The target is mouse Ephrin-A1.

Target sequence: ADRHIVFWNSSNPKFREEDYTVHVQLNDYLDIICPHYEDDSVADAAMERYTLYMVEHQEYVACQPQSKDQVRWNCNRPSAKHGPEKLSEKFQRFTPFILGKEFKEGHSYYYISKPIYHQESQCLKLKVTVNGKITHNPQAHVNPQEKRLQADDPEVQVLHSIGYS

Starting binder sequence: MKEKIYKLLKKLSQSGNYKVIRYGDYISIFMKDDDGEEIALFVFPVDSLESEKIIKFLEKLLQ

Predicted complex (target, then binder):
């Protein structure tokens, strides 16, 4: 399983790109690194703090969660003595828990944030795509030519390349 | 309803299998996965509108 790292702060230039996307495989980890300030050069009121939400595509486009119950993460300790908080999400397919999150191959999941206390006009948002689902018709069992899928499958492009450019 | 959730959270924390932390207006529950990595299991606001679902979730974890 691979580990993917996202630094969640307004200084990260990836958030200025059109659609910051991280591609993961099932059972990979995503570490969201919260803002952290080691010295006194940043006033406490200016320190970035975020509530992170996992949302649907419509809310991701609008940068607006529908409910506080969509909260997925809370970055509210920017001066922790032991360094930045690292919040890890495992992209696992199954969980025995009713409210536990299950992640499916070939699907995308969306995170947005809202600042806590500080001023921020930029929408920090992230798309995470779980790679690798058979997206083929029923004949995919034994058709190697069908498995190349380069002819007419735009989902292959979304799954393999778009988020890392 | 809040009192019941806090009683369940206390039992969950005492079980030794989960870490329960309150960050301001949110409660976070962590567990170790099969590889020993600490991962976030569930986060909810202290004034959640879904309190009955949270109670069922916590009761399932305590089984």
């Amino acid at each position: 399983a691979d580990r993917h790292i996202v630094f969640w702060n307004s200084s990260n230039p990836k958030f200025r790109e059109e659609d910051y996307t991280v591609h993961v495989q099932l059972n990979d980890y995503l570490d969201i690194i919260c803002p952290h300030y080691e010295d006194d050069s940043v006033a406490d009121a200016a320190m970035e703090r975020y509530t992170l939400y996992m949302v649907e595509h419509q809310e991701y486009v609008a940068c607006q969660p529908q409910s506080k119950d969509q909260v997925r993460w809370n970055c509210n300790r920017p001066s922790a003595k032991h360094g930045p908080e690292k919040l890890s999400e495992k992209f696992q397919r199954f969980t025995p828990f009713i409210l536990g999150k299950e992640f499916k191959e070939g699907h995308s999941y969306y995170y947005i944030s809202k600042p806590i206390y500080h001023q921020e006009s930029q929408c920090l948002k992230l798309k995470v795509t779980v790679n690798g689902k058979i997206t083929h018709n029923p004949q995919a069992h034994v058709n190697p030519q069908e498995k190349r899928l380069q002819a007419d499958d735009p989902e292959v492009q979304v799954l393999h390349s778009i988020g890392y450019s | 309803m809040k009192e019941k959730i806090y009683k369940l959270l206390k039992k969950l924390s005492q079980s030794g299998n989960y870490k329960v932390i309150r960050y301001g207006d949110y409660i976070s529950i962590f567990m170790k996965d099969d590889d020993g990595e600490e991962i976030a299991l569930f986060v909810f606001p202290v004034d959640s509108l879904e309190s009955e679902k949270i109670i069922k979730f916590l009761e399932k974890l305590l089984q």

All structures and binding effects here are computed predictions that would need confirming by experiment.

The starting binder has no reliably modelled position on the target. Is E37M in its third strand, with V46I in a loop, an upgrade or a downgrade?

Prediction: A downgrade. The mutant cannot be placed reliably either, so no contacts explain the loss.

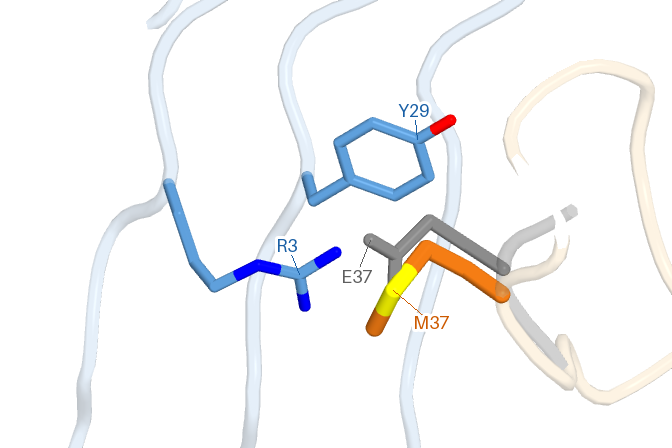
E37M near target R3 and Y29, with the old side chain gray, the new one orange and target residues blue. Each close-up shows one of several predicted models, with close polar atoms joined by dashes; the text goes by what most predictions agree on, which may be fewer bonds.

Is predicted binding weaker or stronger with K60Y, in the binder's second helix?

Prediction: Neither. Trading a positive charge for an aromatic ring leaves the binding mode unresolved, and K60 stays.

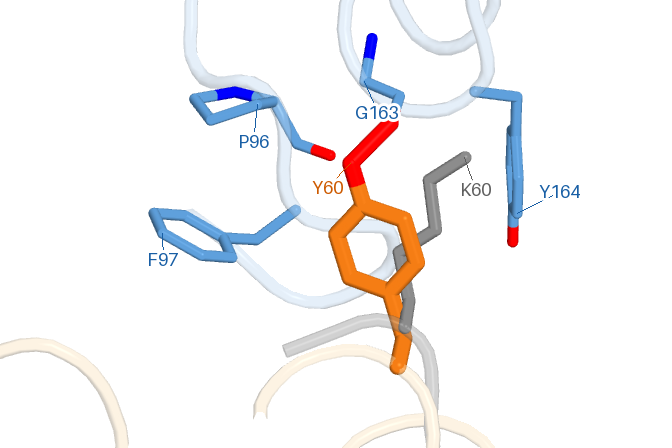
K60Y with target P96, F97, G163 and Y164.

Could you tell me whether F57V, which shrinks a hydrophobic side chain in that helix, is likely to hurt the interaction?

Prediction: No, it probably stays the same. There is still no dependable interface, and F57 remains.

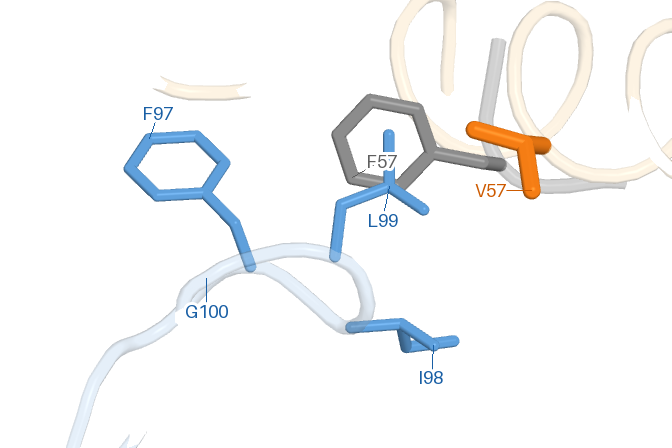
F57V with target F97, I98, L99 and G100.

Would you keep or drop D35Y with D47Y, which turn two acidic loop residues aromatic?

Prediction: Drop them; computed binding suffers. Without a credible complex, the cause is unclear.

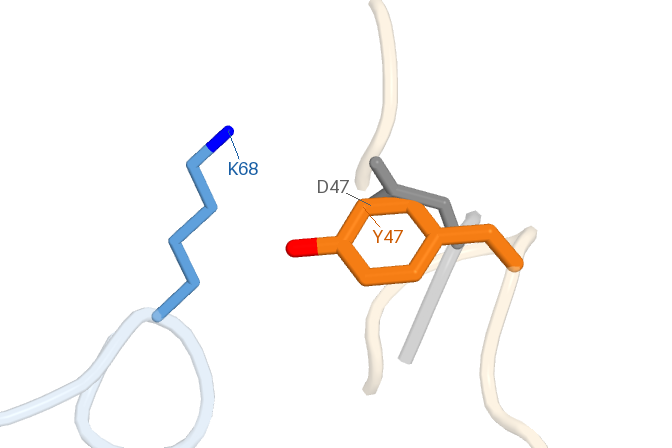
D47Y with target K68.

Is I54F, which adds bulk to the second helix, an upgrade or a downgrade?

Prediction: A downgrade. The binder's placement remains too uncertain to say why.

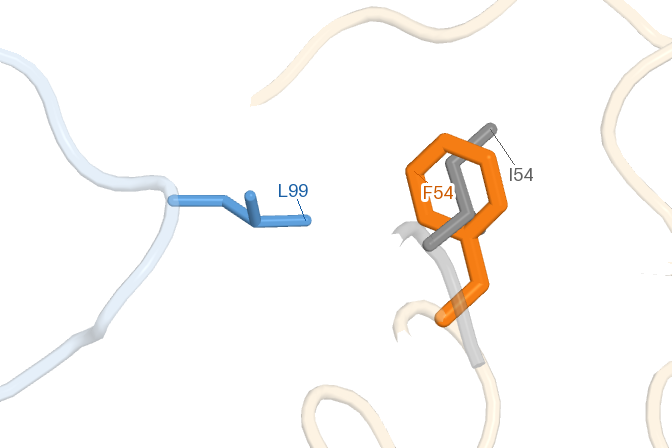
I54F with target L99.

Weaker or stronger in the model: the binder with I39E in the third strand and E50N in a loop?

Prediction: Weaker. One mutation adds a charge and the other removes one, but neither can be singled out, and no trustworthy contacts emerge.

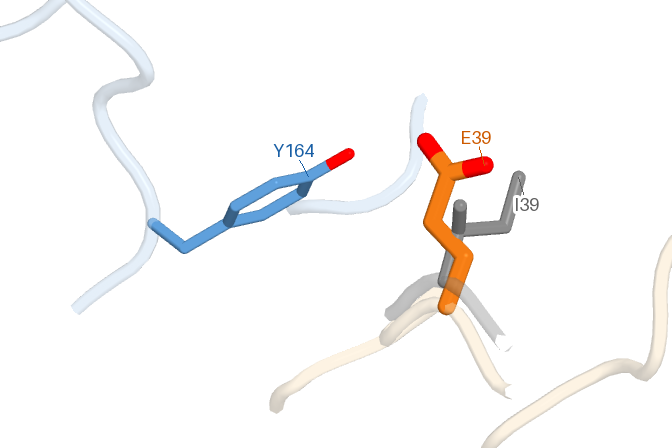
I39E with target Y164, the old binder overlaid on the new pose.

Is Y23K, in the starting binder's first strand, likely to hurt the interaction?

Prediction: No, it should actually help, and this becomes the best design so far. The binder now takes a defined position. K23 hydrogen-bonds to the backbone of target N74, forms a salt bridge with target E85 and rests against target V156. Its flexible, amine-tipped side chain may help anchor this polar patch.

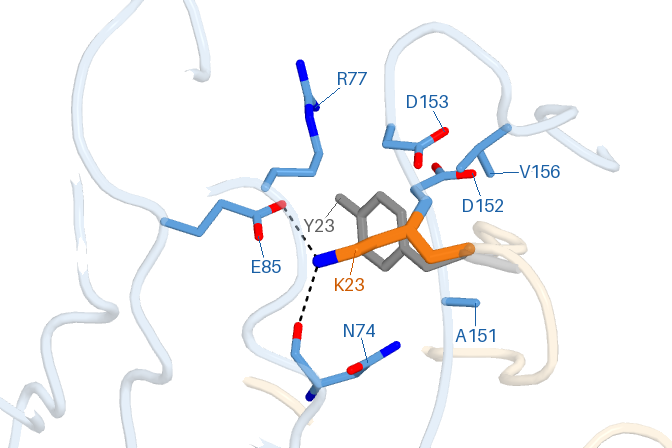
Y23K with target N74, R77, E85 and V156, the old binder overlaid on the new pose.

Would you keep or drop K23F, which replaces the lysine touching target N74, E85 and V156?

Prediction: Either way; expected binding hardly changes, so K23 stays. The binder shifts, and F23 lies against target V71, W73 and N74. Binder D33 loses its salt bridge to target K90, while hydrogen bonds form to the backbone of target A151 and E155. These trades may cancel, though they do not explain why phenylalanine serves better than the original tyrosine.

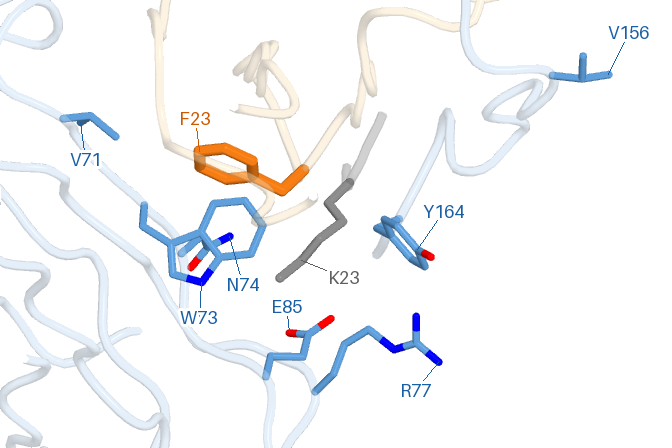
K23F with target V71, W73, N74 and E85.

Binder V43, in the third strand, sits against target V71, R72 and W73. Is V43H an upgrade or a downgrade?

Prediction: Neither; a sideways move, and V43 stays. H43 still touches target R72 and W73 and hydrogen-bonds to N74. However, the binder moves, its K23 loses the bond to target N74, and its P45 leaves target K68 and D69, perhaps offsetting the gain.

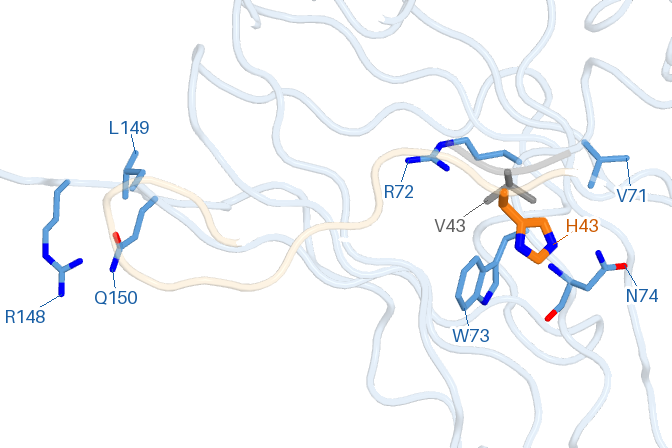
V43H with target V71, R72, W73 and N74.

Next along the strand, binder F44 only grazes target V71. Is modelled binding weaker or stronger with F44Y?

Prediction: Weaker. With just one added hydroxyl, the binder can no longer be placed reliably. The faint original contact does not explain this sensitivity.

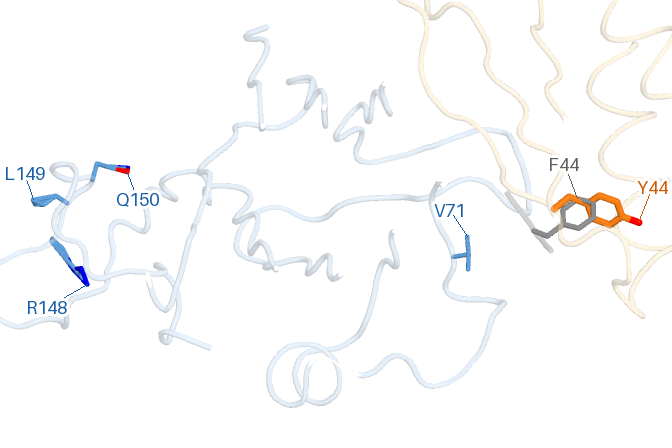
F44Y with target V71, R148, L149 and Q150.

Binder R22, in the first strand, pairs backbone to backbone with target Q157, while V43 touches target V71, R72 and W73. Are R22M and V43T together likely to hurt?

Prediction: No, they should help greatly, and both carry forward. The binder repositions, with M22 just brushing target R77. T43 lies against target V71 and R72 and hydrogen-bonds to the R72 backbone. Binder K23 gains contact with target W73 and R77 and a hydrogen bond to N76. Threonine may fit because it adds a hydroxyl while keeping valine's branched shape, but neither mutation is tested alone.

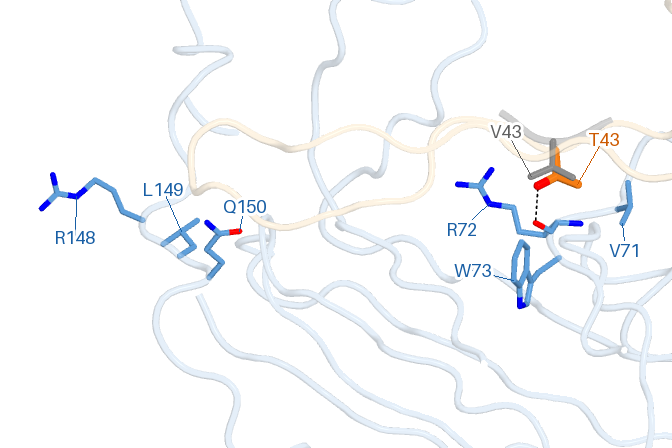
V43T with target V71, R72 and W73.

Binder L49, in a loop, hydrogen-bonds through its backbone to target D69. Would you keep L49K or drop it?

Prediction: Keep it; computed binding improves, giving a new best design so far. K49 makes the same backbone bond, while binder K60 loses touch with target I98. No new salt bridge appears, but a positive charge may suit the neighborhood of acidic target D69 and binder E50.

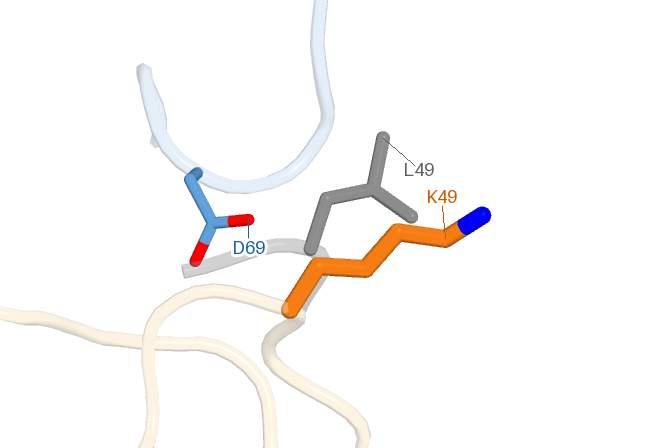
L49K with target D69.

Binder L41, in the third strand, touches target F97 and bonds through its backbone to target R72. Binder E50 sits against the similarly charged target D69. Is L41F with E50L an upgrade or a downgrade?

Prediction: A downgrade. Both positions keep their partners, and the charge conflict disappears. Binder A40 gains contact with target L87 but loses its bond to target R72, and binder F57 leaves target F97. The bulkier F41 may disturb its neighbors, though its effect is not isolated.

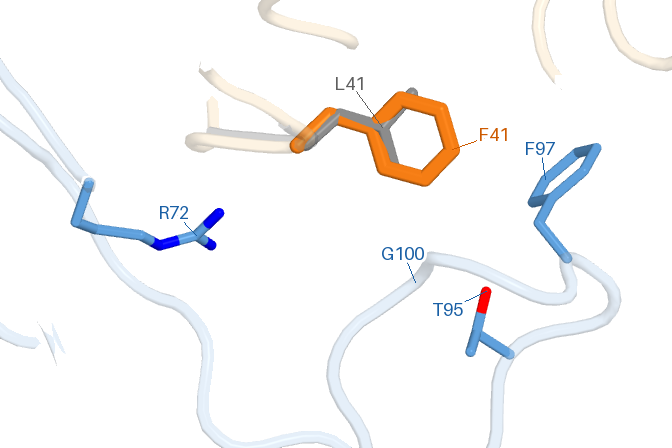
L41F with target R72, T95, F97 and G100.

Binder F42, in the same strand, lightly brushes target R72 and L99. Should we expect weaker or stronger binding with F42I?

Prediction: Neither, so F42 stays. I42 only skims target R72, and small packing changes elsewhere may balance out. This side chain seems peripheral to the interface.

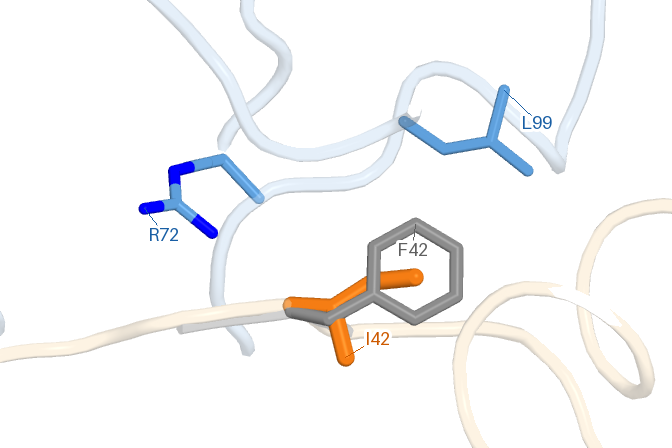
F42I with target R72 and L99.

Binder E37 forms a salt bridge with target R3 and leans on target Y29, while F42 makes only glancing contact. Could you say whether E37I with F42W is likely to hurt?

Prediction: No, it should help slightly, and both mutations join the best design so far. I37 gives up the salt bridge but stays against target Y29, W42 scarcely reaches target R72, and binder A40 gains contact with target L87. Isoleucine may suit the tyrosine ring, though the small gain could come from either mutation.

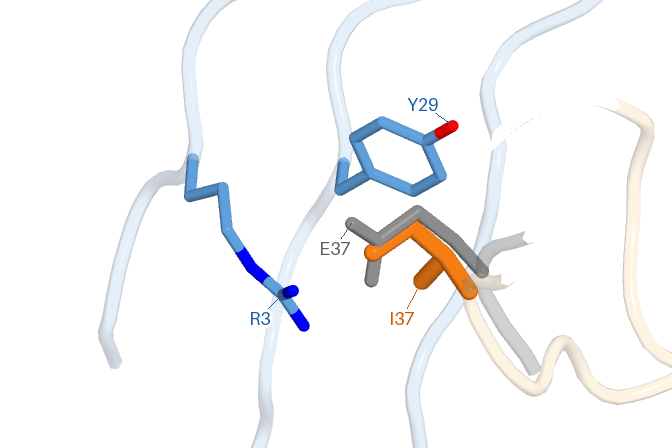
E37I with target R3 and Y29.

Binder K23 now contacts target W73, N74, N76, R77 and E85, and E50 remains beside target D69. Would you keep or drop K23Q with E50L?

Prediction: Either way; modelled binding holds steady, and the pair is not adopted. Q23 retains the bond to the target N74 backbone and contact with R77, but loses the rest. L50 touches target D69 without repulsion, which may compensate.

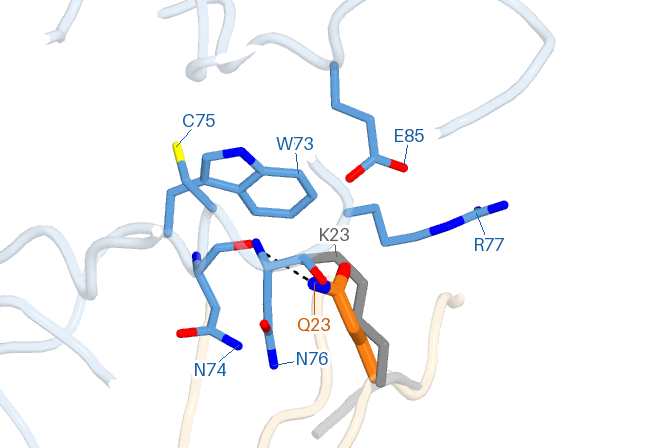
K23Q with target W73, N74, N76, R77 and E85.

Binder M31, in the second strand, has no consistent target contact, and K53, in the second helix, just grazes target L99. Is M31Y with K53E an upgrade or a downgrade?

Prediction: A downgrade. Y31 reaches target P96 and F97, while E53 makes no lasting contact. Binder A40 loses its bond to target R72, and binder D33 and L61 lose packing against target Y29 and F97, respectively. These losses may outweigh the new aromatic contacts.

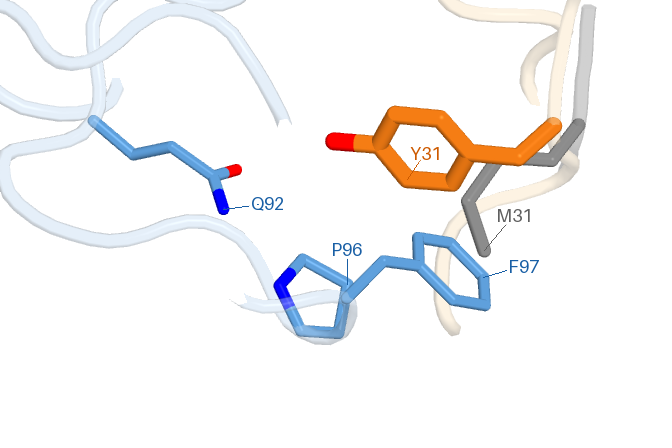
M31Y with target Q92, P96 and F97.

Binder I37 rests on target Y29, and E50 on target D69. Is predicted binding weaker or stronger with I37M and E50R?

Prediction: Weaker. Both contacts persist, but R50 forms no salt bridge with target D69. Binder K49 loses its backbone bond to that aspartate, and binder A40 leaves target L87. Disturbing the loop may cost more than reversing the charge gains, although I37M could also contribute.

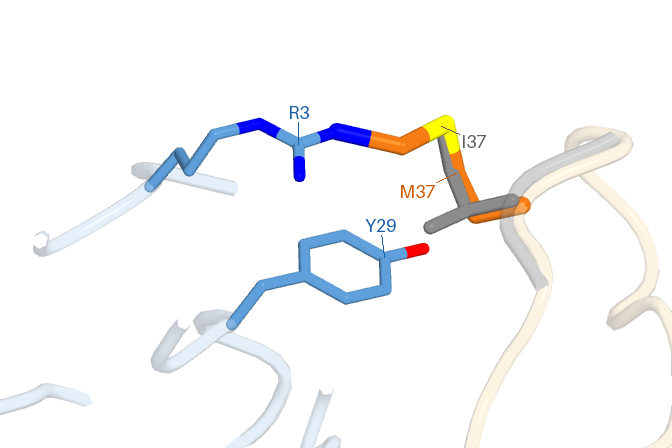
I37M with target R3 and Y29.

Which design comes out best overall?

Prediction: The one carrying R22M, Y23K, E37I, F42W, V43T and L49K. It has a confidently modelled interface and is expected to bind far better than the start.

Final binder sequence: MKEKIYKLLKKLSQSGNYKVIMKGDYISIFMKDDDGIEIALWTFPVDSKESEKIIKFLEKLLQ

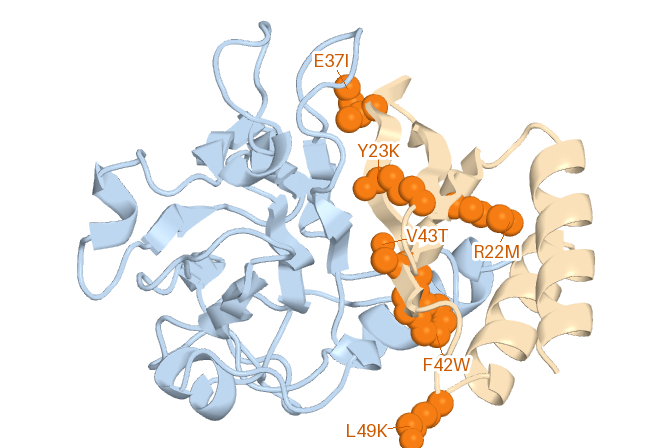
The final complex, with the target pale blue, the binder pale orange and side chains that differ from the start as orange spheres.

What does this target want from a binder?

The predictions favor a third strand held by hydrogen bonds: from the backbones of binder A40 and L41 to target R72, from A40 to the target S88 backbone, and from a small, polar T43 to the target R72 backbone. At binder position 23, they favor lysine over tyrosine for the patch around target N74, N76 and E85, although mutants containing phenylalanine or glutamine fare about as well as lysine.

Around this core, the favored design uses aromatic and aliphatic packing. Binder Y26 meets target T51, V71 and N74, and F30 meets target W73. Binder I37 and I39 cover target Y29, while F57 and L61 reach target L99 and F97. Acidic binder D33 and D47 pair with target K90 and K68, and binder S48 and the K49 backbone hold target D69, with lysine preferred to leucine at 49.

The predictions disfavor F44Y and the pairs L41F with E50L, M31Y with K53E, and I37M with E50R. Each pair offers more bulk or better-matched charge but loses a binder backbone bond to target R72 or D69, which suggests preserving those bonds when adding contacts.